# Reshaping a nanobody against ferrous iron transport protein A

The starting design was a 120-residue nanobody that sat on bacterial ferrous iron transport protein A mainly through CDR3, which lay along a target strand and reached over to a neighbouring helix. Nothing here was measured: the structures were predicted, and each effect came from comparing the computed interfaces.

Target sequence: MNSESFNPAHLMPLSLIPTGHSVVLRRVGAGDGIASRLAAMGVLPGTTIEVRHNDRHGPIILGVNGGRVMLGRGMASKMSVQDS

Starting nanobody: QVQLQESGGGLVQPGGSLRLSCAASGLPIVVFDVSWYRQAPGKERELVATTRADDGSTQYADSVKGRFTISRDNAKNTVSLQMNSLKPEDTAVYYCNLQNFDPDFVIEYWGQGTQVTVSS

Backbone model:
């Protein structure tokens, strides 16, 4: 059962955002200090994310701050984003 | 905000030297593998030199070994490329590239490039 709750900001998992869309990162809920590691690399809440590749089966490729991030679907599902 | 700023390019005669610098703001460069790439007109971008974050080891393209040296300066949050004995075939736009291979993600940043022209 997916226990992700609605909030008034209409948050969605990053793993569901189609190629070509831009969203704003709001939360990284992956544990193990992943939010801190991403923040140290320039990826933090409030950052605009462009989804450059999401074919629903493999790694997801993002454009962030002029950089490029590749991550697995499991991690993407734990990142909450908002339509910009 | 993350920004990469390359500097040190220019026009130089064959046999001359240039020192390129890549400075990062908004993140500590020390956590990234840093590479220099170059792209000459009509050619694909090619790797020139790398310094790895974990152990500081370096690698060079065969075409530049013995002439180019990559180095880090943690106090200034920069990486440099010393280019000696320059040849016309070194003419290219040189790019700084930062990569981190985290167990959970891979992240990469590119600079905008600095022109190096070696002309007789």

Numbering runs sequentially along each chain and follows no antibody scheme. The binder's Val106 and Glu108 made backbone hydrogen bonds with target Met70 and Arg68, and Glu108 also formed a salt bridge with that arginine. Target Met41 was surrounded by the binder's Val31 and Phe32 from CDR1 and Asn100, Phe105 and Ile107 from CDR3. Nearby, the binder's Asp102 and Asp104 both paired with target Arg37.

## Round 1: F105W and E108H

Together, F105W and E108H were predicted to impair binding severely. Phe105 had rested against target Arg37, Leu38 and Met41, while Glu108 had paired with target Arg68. Tryptophan may have been too bulky, and histidine gave up the negative charge, but the variant had no reliable pose in which to check either idea.

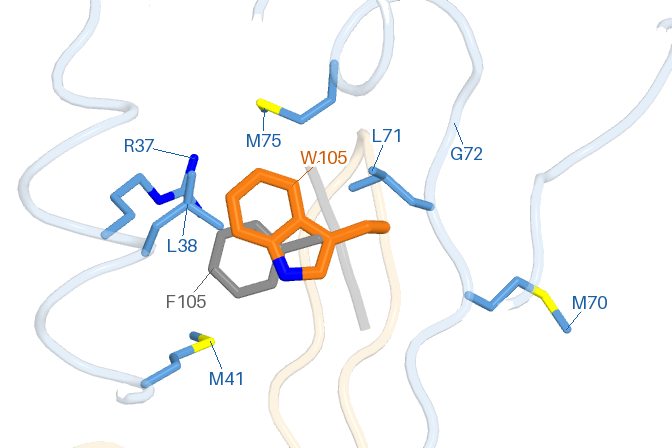
F105W among target Arg37, Leu38, Met41 and Met75, with the old side chain gray, the new one orange and the target residues blue. In every panel, a dashed line is a polar contact in that particular model; some don't hold up in repeat predictions, and the text doesn't count them.

## Round 2: F32K and F105Q

With F32K and F105Q, the modelled interaction became far weaker. Both phenylalanines had touched target Met41, and polar side chains would probably cover a methionine poorly. The nanobody could not be placed with confidence, so its new contacts were unknown.

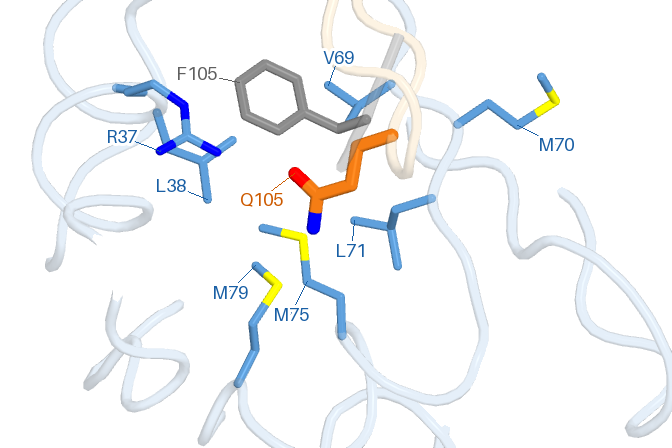
F105Q laid onto the earlier design's pose, near target Arg37, Leu38, Leu71 and Met75.

## Round 3: D104L and Y109D

Combining D104L with Y109D greatly weakened the modelled interaction and left the pose uncertain. Asp104 had contacted target Ile34 and Arg37, while Tyr109 had lain against target Gly67 and hydrogen-bonded to the backbone of target Met41. Leucine cannot form a salt bridge and aspartate lacks tyrosine's reach, so either could have contributed.

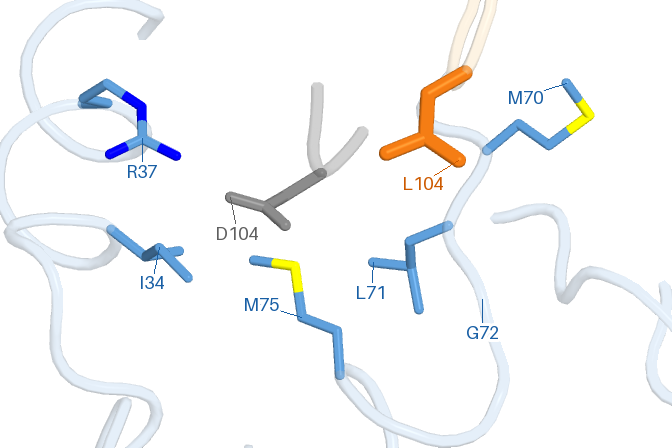
D104L superimposed on the earlier design's pose, beside target Ile34, Arg37 and Met75.

## Round 4: D102S and Y109N

D102S and Y109N were predicted to impair binding heavily. Serine removed a charge facing target Arg37, and asparagine removed the ring beside target Gly67. No dependable pose emerged, though a second large loss involving Tyr109 suggested that this binder residue mattered.

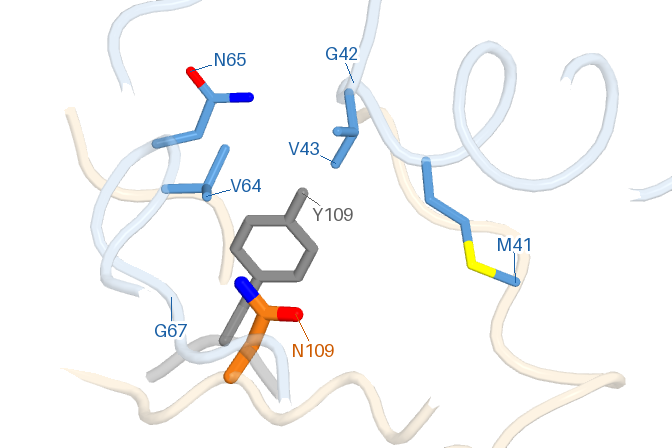
Y109N with target Met41, Gly42, Asn65 and Gly67.

## Round 5: I107L and E108H

The modelled interaction was much weaker after I107L and E108H. Ile107 had fitted between target Met41 and Val69, next to the bridge from Glu108 to target Arg68. Altered branching or lost charge might have disturbed this paired stretch, but the placement was too uncertain to tell.

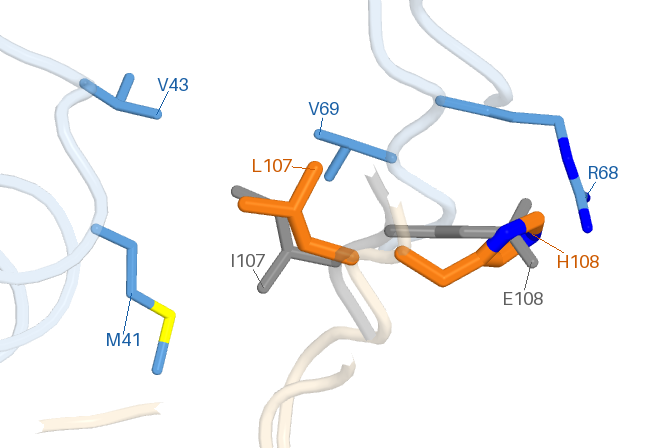
I107L and E108H beside target Met41, Val43, Arg68 and Val69.

## Round 6: D102S and D104G

D102S with D104G left predicted binding essentially unchanged. Both salt bridges to target Arg37 disappeared, but Ser102 hydrogen-bonded to that arginine and Gly104 made a backbone hydrogen bond with target Gly72. The charges therefore seemed dispensable when other bonds replaced them. The starting nanobody remained the working design.

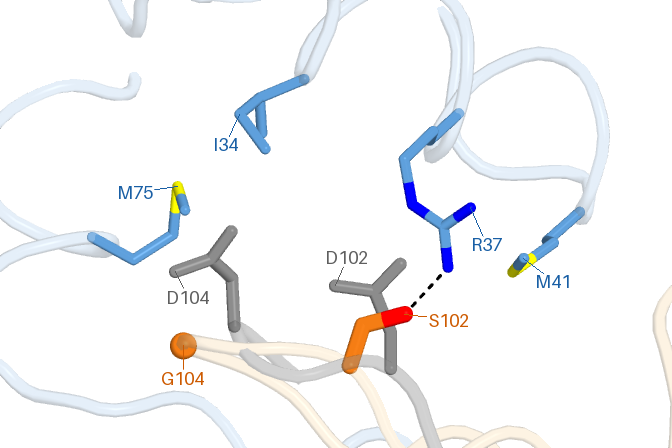
D104G and D102S near target Ile34, Arg37, Met41 and Met75.

## Round 7: P28I and I107V

P28I and I107V made the modelled interaction stronger. Pro28 had only grazed target Ala40, whereas Ile28 settled against it and formed a backbone hydrogen bond with it. Proline has no amide hydrogen to donate, which makes its replacement a plausible source of the gain, although the substitutions were not separated.

Val107 kept isoleucine's contacts with target Met41 and Val69. Elsewhere, the binder's Leu27 met target Met41 as Val31 left it, and Asp104 moved from target Ile34 to Met75. Both substitutions entered the working design.

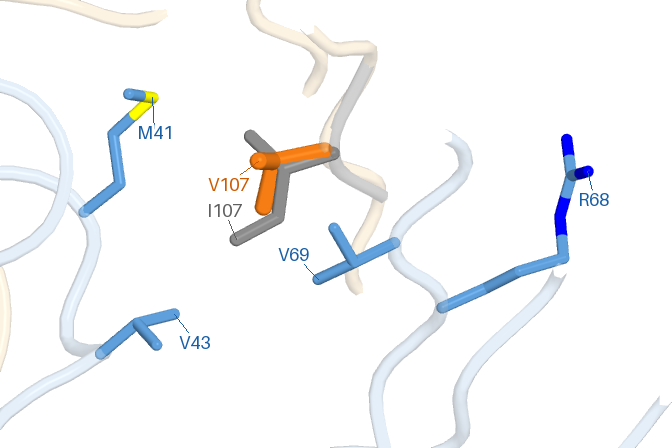
I107V among target Met41, Val43, Arg68 and Val69.

## Round 8: L27I and D104I

The pair L27I and D104I was predicted to impair binding. Ile27 still touched target Met41, and Ile104 lay against target Ile34 and Met75 but gave up aspartate's salt bridge to target Arg37. Unlike glycine earlier, it gained no hydrogen bond in exchange, so the added nonpolar contact may have been insufficient compensation.

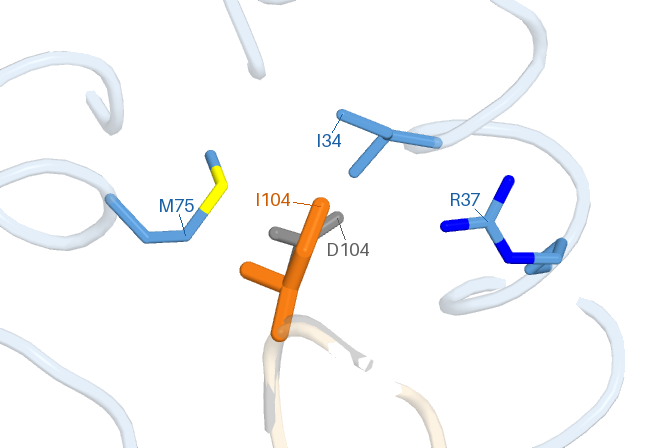
D104I with target Ile34, Arg37 and Met75.

## Round 9: D102S and D104E

The pair D102S and D104E was predicted to improve binding. Ser102 replaced a salt bridge to target Arg37 with a hydrogen bond. Glu104 kept aspartate's contacts with target Arg37 and Met75 and also reached target Ile34. Its extra methylene probably let it cover the nonpolar patch while still pairing with the arginine, though serine may have shared the credit. Both were carried forward.

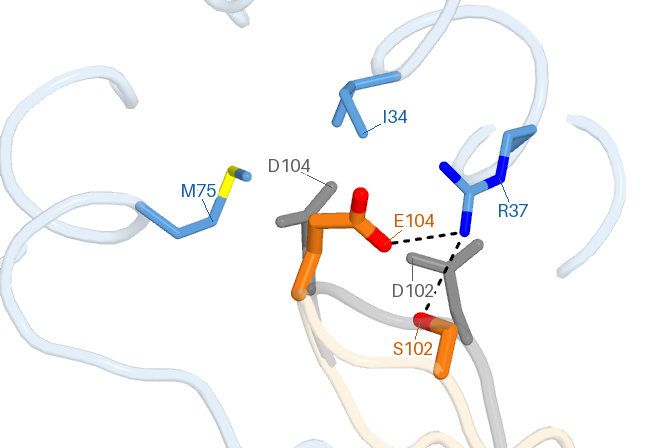
D104E and D102S beside target Ile34, Arg37 and Met75.

## Round 10: L27F, F32P and E108Y

After L27F, F32P and E108Y, the modelled interaction became far weaker, with no trustworthy pose. Leu27 and Phe32 had both bordered target Met41, and Glu108 had bridged to target Arg68. Proline could have distorted CDR1, or the new rings could have crowded their neighbours.

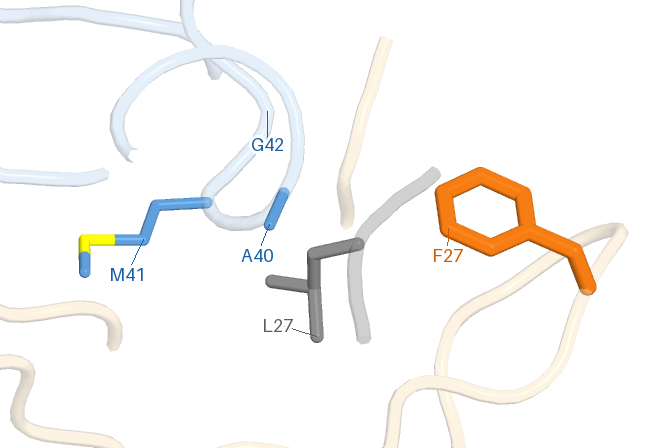
L27F laid onto the earlier design's pose, next to target Ala40, Met41 and Gly42.

## Round 11: N100W and F105V

N100W and F105V sharply weakened the modelled interaction. Asn100 had touched target Met41, and Trp100 extended over target Ile34 and Arg37 as well. Val105 left the helix surface that phenylalanine had covered, meeting target Leu71 and Met75 instead, and both Ser102 and Glu104 lost their bonds to target Arg37. A ring supplied from another position apparently could not stand in for Phe105.

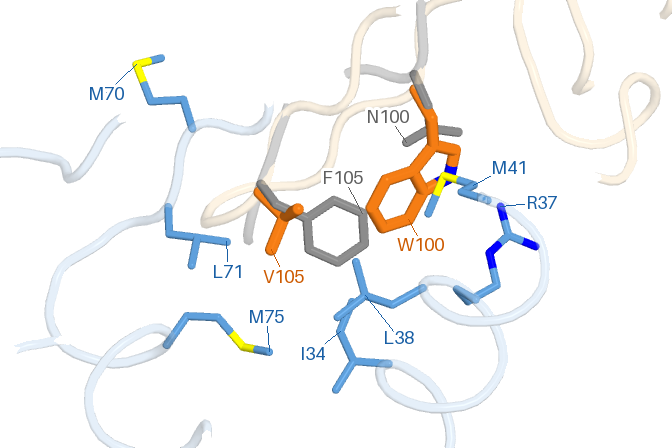
F105V and N100W among target Ile34, Arg37, Met41, Leu71 and Met75.

## Round 12: E104I and V107W

For E104I with V107W, the prediction was a severe impairment of binding. Isoleucine removed the charge paired with target Arg37, and tryptophan put a large ring where valine had fitted against target Met41 and Val69. Crowding seemed likely, but there was no credible pose to confirm it.

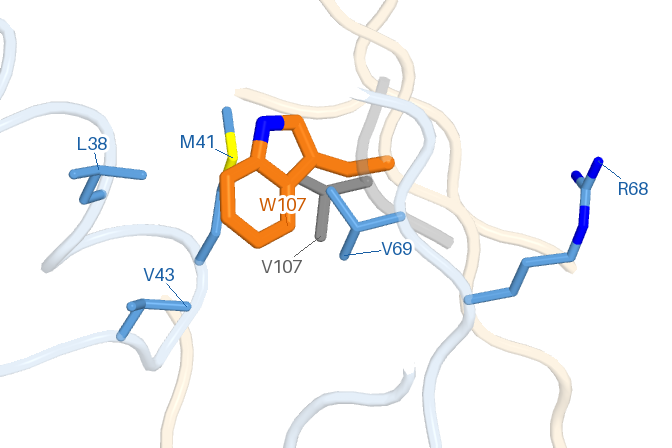
V107W with target Leu38, Met41, Val43 and Val69.

## Round 13: I28P, E104D and V107I

Restoring the starting residues through I28P, E104D and V107I made the modelled interaction much weaker. Pro28 lost the backbone bond to target Ala40. Asp104 touched target Ile34 but no longer engaged target Arg37 or Met75, and Ser102 also let go of the arginine. Ile107 kept valine's partners, so the contacts pointed mainly to binder positions 28 and 104.

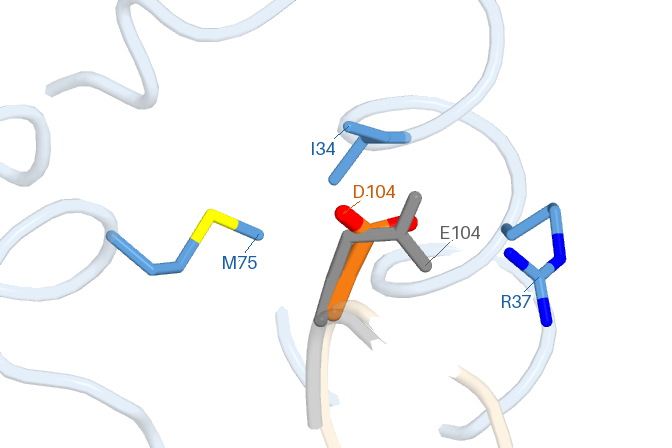
E104D near target Ile34, Arg37 and Met75.

## Round 14: V31L and V106T

Predicted binding held steady with V31L and V106T. Leu31 made fuller contact with target Ala40 and Met41 than valine had. Thr106 retained the backbone bond to target Met70 without valine's packing, and other contacts lapsed, including the bridge from Glu108 to target Arg68. Gains and losses may have cancelled, and the working design stayed as it was.

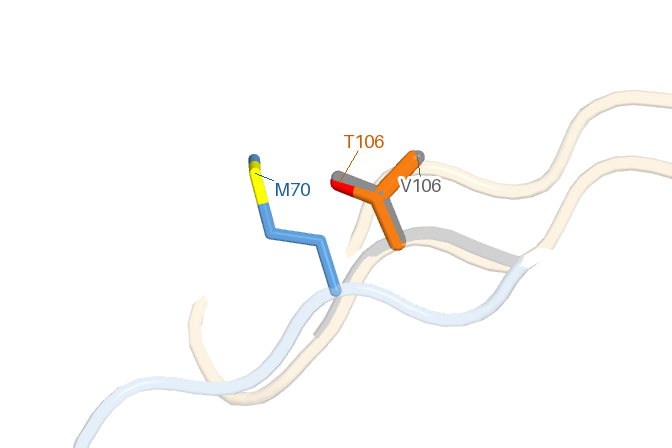
V106T beside target Met70.

## Round 15: L27F and F105L

L27F and F105L were predicted to impair binding greatly. Phe27 stayed on target Met41, as leucine had. Leu105 kept target Leu38 and Met41 and gained Met75, but lost target Ile34 and Arg37, and the neighbouring Glu104 lost its salt bridge. Hydrophobicity alone seemed insufficient at binder position 105, although Phe27 could also have contributed.

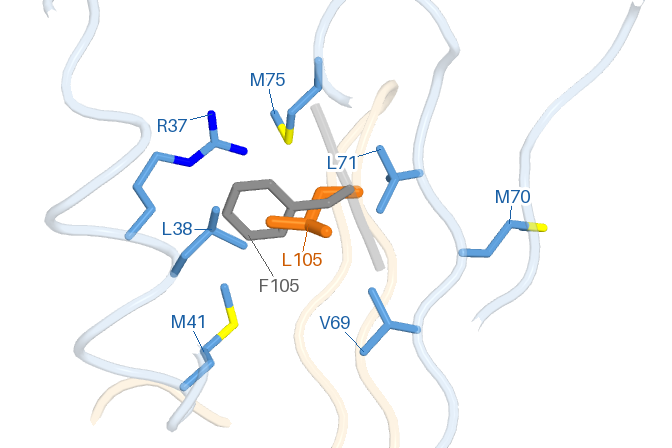
F105L among target Arg37, Leu38, Met41 and Met75.

## Round 16: V30G, Q99L and V106T

With V30G, Q99L and V106T, the modelled interaction grew stronger. Binder positions 30 and 99 had no consistent target contact before or after. Thr106 again kept only the backbone bond to target Met70, Val31 settled onto target Ala40, and Glu108 lost its bridge to target Arg68.

These contacts did not explain the gain. Since V106T had earlier been part of a neutral pair, Gly30 or Leu99 may have helped indirectly through loop shape. All three joined the working design.

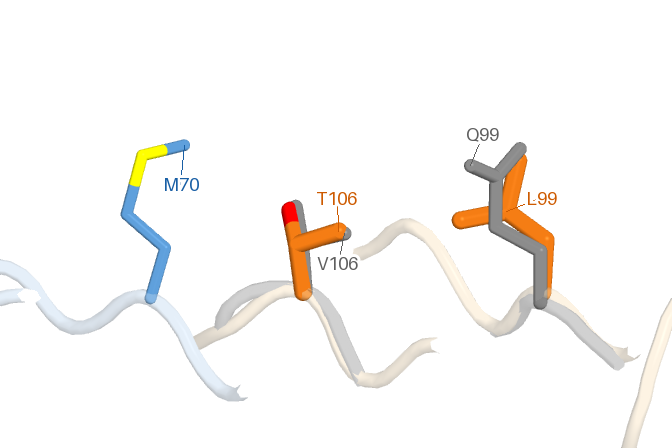
V106T and Q99L, shown with target Met70.

## Round 17: V31L and T106V

V31L and T106V made no appreciable difference to the modelled interaction. Leu31 reached target Met41 as well as Ala40, Val106 regained its packing against target Met70, and Glu108 recovered its bridge to target Arg68, while Phe105 lost target Ile34. The added contacts brought no evident net benefit, and neither substitution was kept.

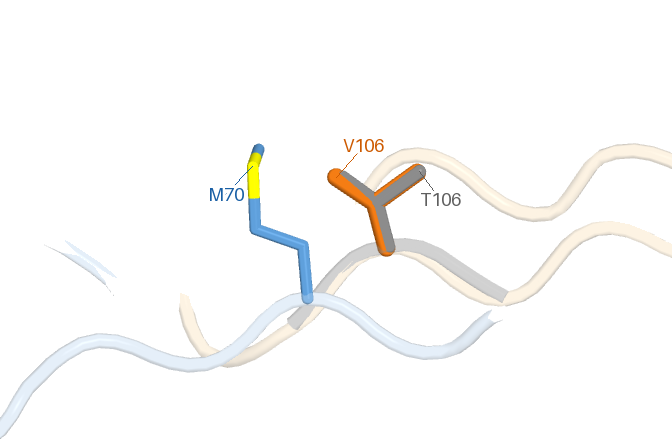
T106V next to target Met70.

## Round 18: F105R and Y109F

F105R and Y109F left the modelled interaction far weaker and shifted the pose. Arg105 touched target Met41 and Met75 but brought a positive charge close to target Arg37, which lost its bonds to the binder's Ser102 and Glu104. Phe109 stayed against target Asn65 and Gly67 but, lacking the hydroxyl, made no hydrogen bond to the backbone of target Met41. Repulsion and the missing bond were both plausible causes.

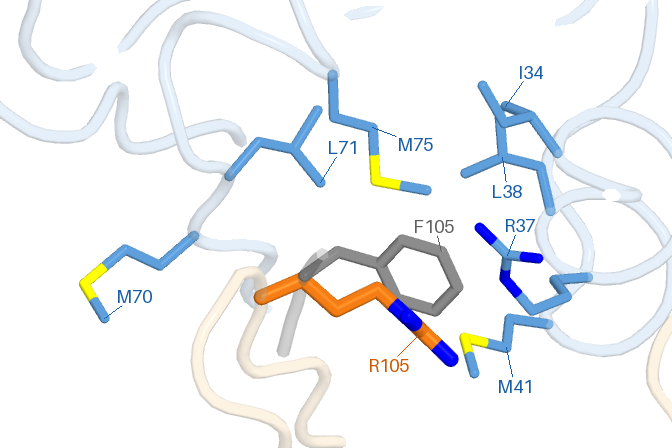
F105R among target Ile34, Arg37, Leu38, Met41 and Met75.

## The design with P28I, V30G, Q99L, D102S, D104E, V106T and I107V

The working design from round 16 was the best overall. Its interface was confidently modelled, and it was predicted to bind far better than the starting nanobody.

Final nanobody: QVQLQESGGGLVQPGGSLRLSCAASGLIIGVFDVSWYRQAPGKERELVATTRADDGSTQYADSVKGRFTISRDNAKNTVSLQMNSLKPEDTAVYYCNLLNFSPEFTVEYWGQGTQVTVSS

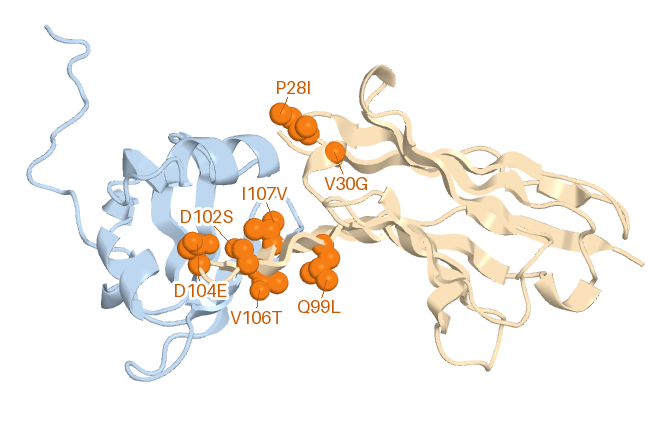
The whole final complex, with the target pale blue, the binder pale orange and the side chains that differ from the start as orange spheres.

## What the predictions favored

Because substitutions always came in groups, preferences at single positions remain inferences. The predictions favored a largely nonpolar collar around target Met41, formed by the binder's Leu27, Phe32, Asn100, Phe105 and Val107. Phenylalanine suited position 105, where it spanned target Ile34, Arg37, Leu38 and Met41, and a compact branched residue suited 107. Tyrosine at 109 offered both a ring and a hydrogen bond. Every variant that replaced Phe105 or Tyr109 fared far worse.

Backbone hydrogen bonds tied binder positions 28, 106 and 108 to target Ala40, Met70 and Arg68. Isoleucine served at 28, and either valine or threonine at 106. Glu108 was never replaced without a large loss, although its salt bridge appeared dispensable. Facing target Arg37, the favored pair was the binder's Ser102 and Glu104, with the glutamate also covering target Ile34 and Met75.

On the binder, the predictions argued against proline at 28 or 32, a purely aliphatic side chain at 104, a positive charge at 105 and a bulky ring at 107.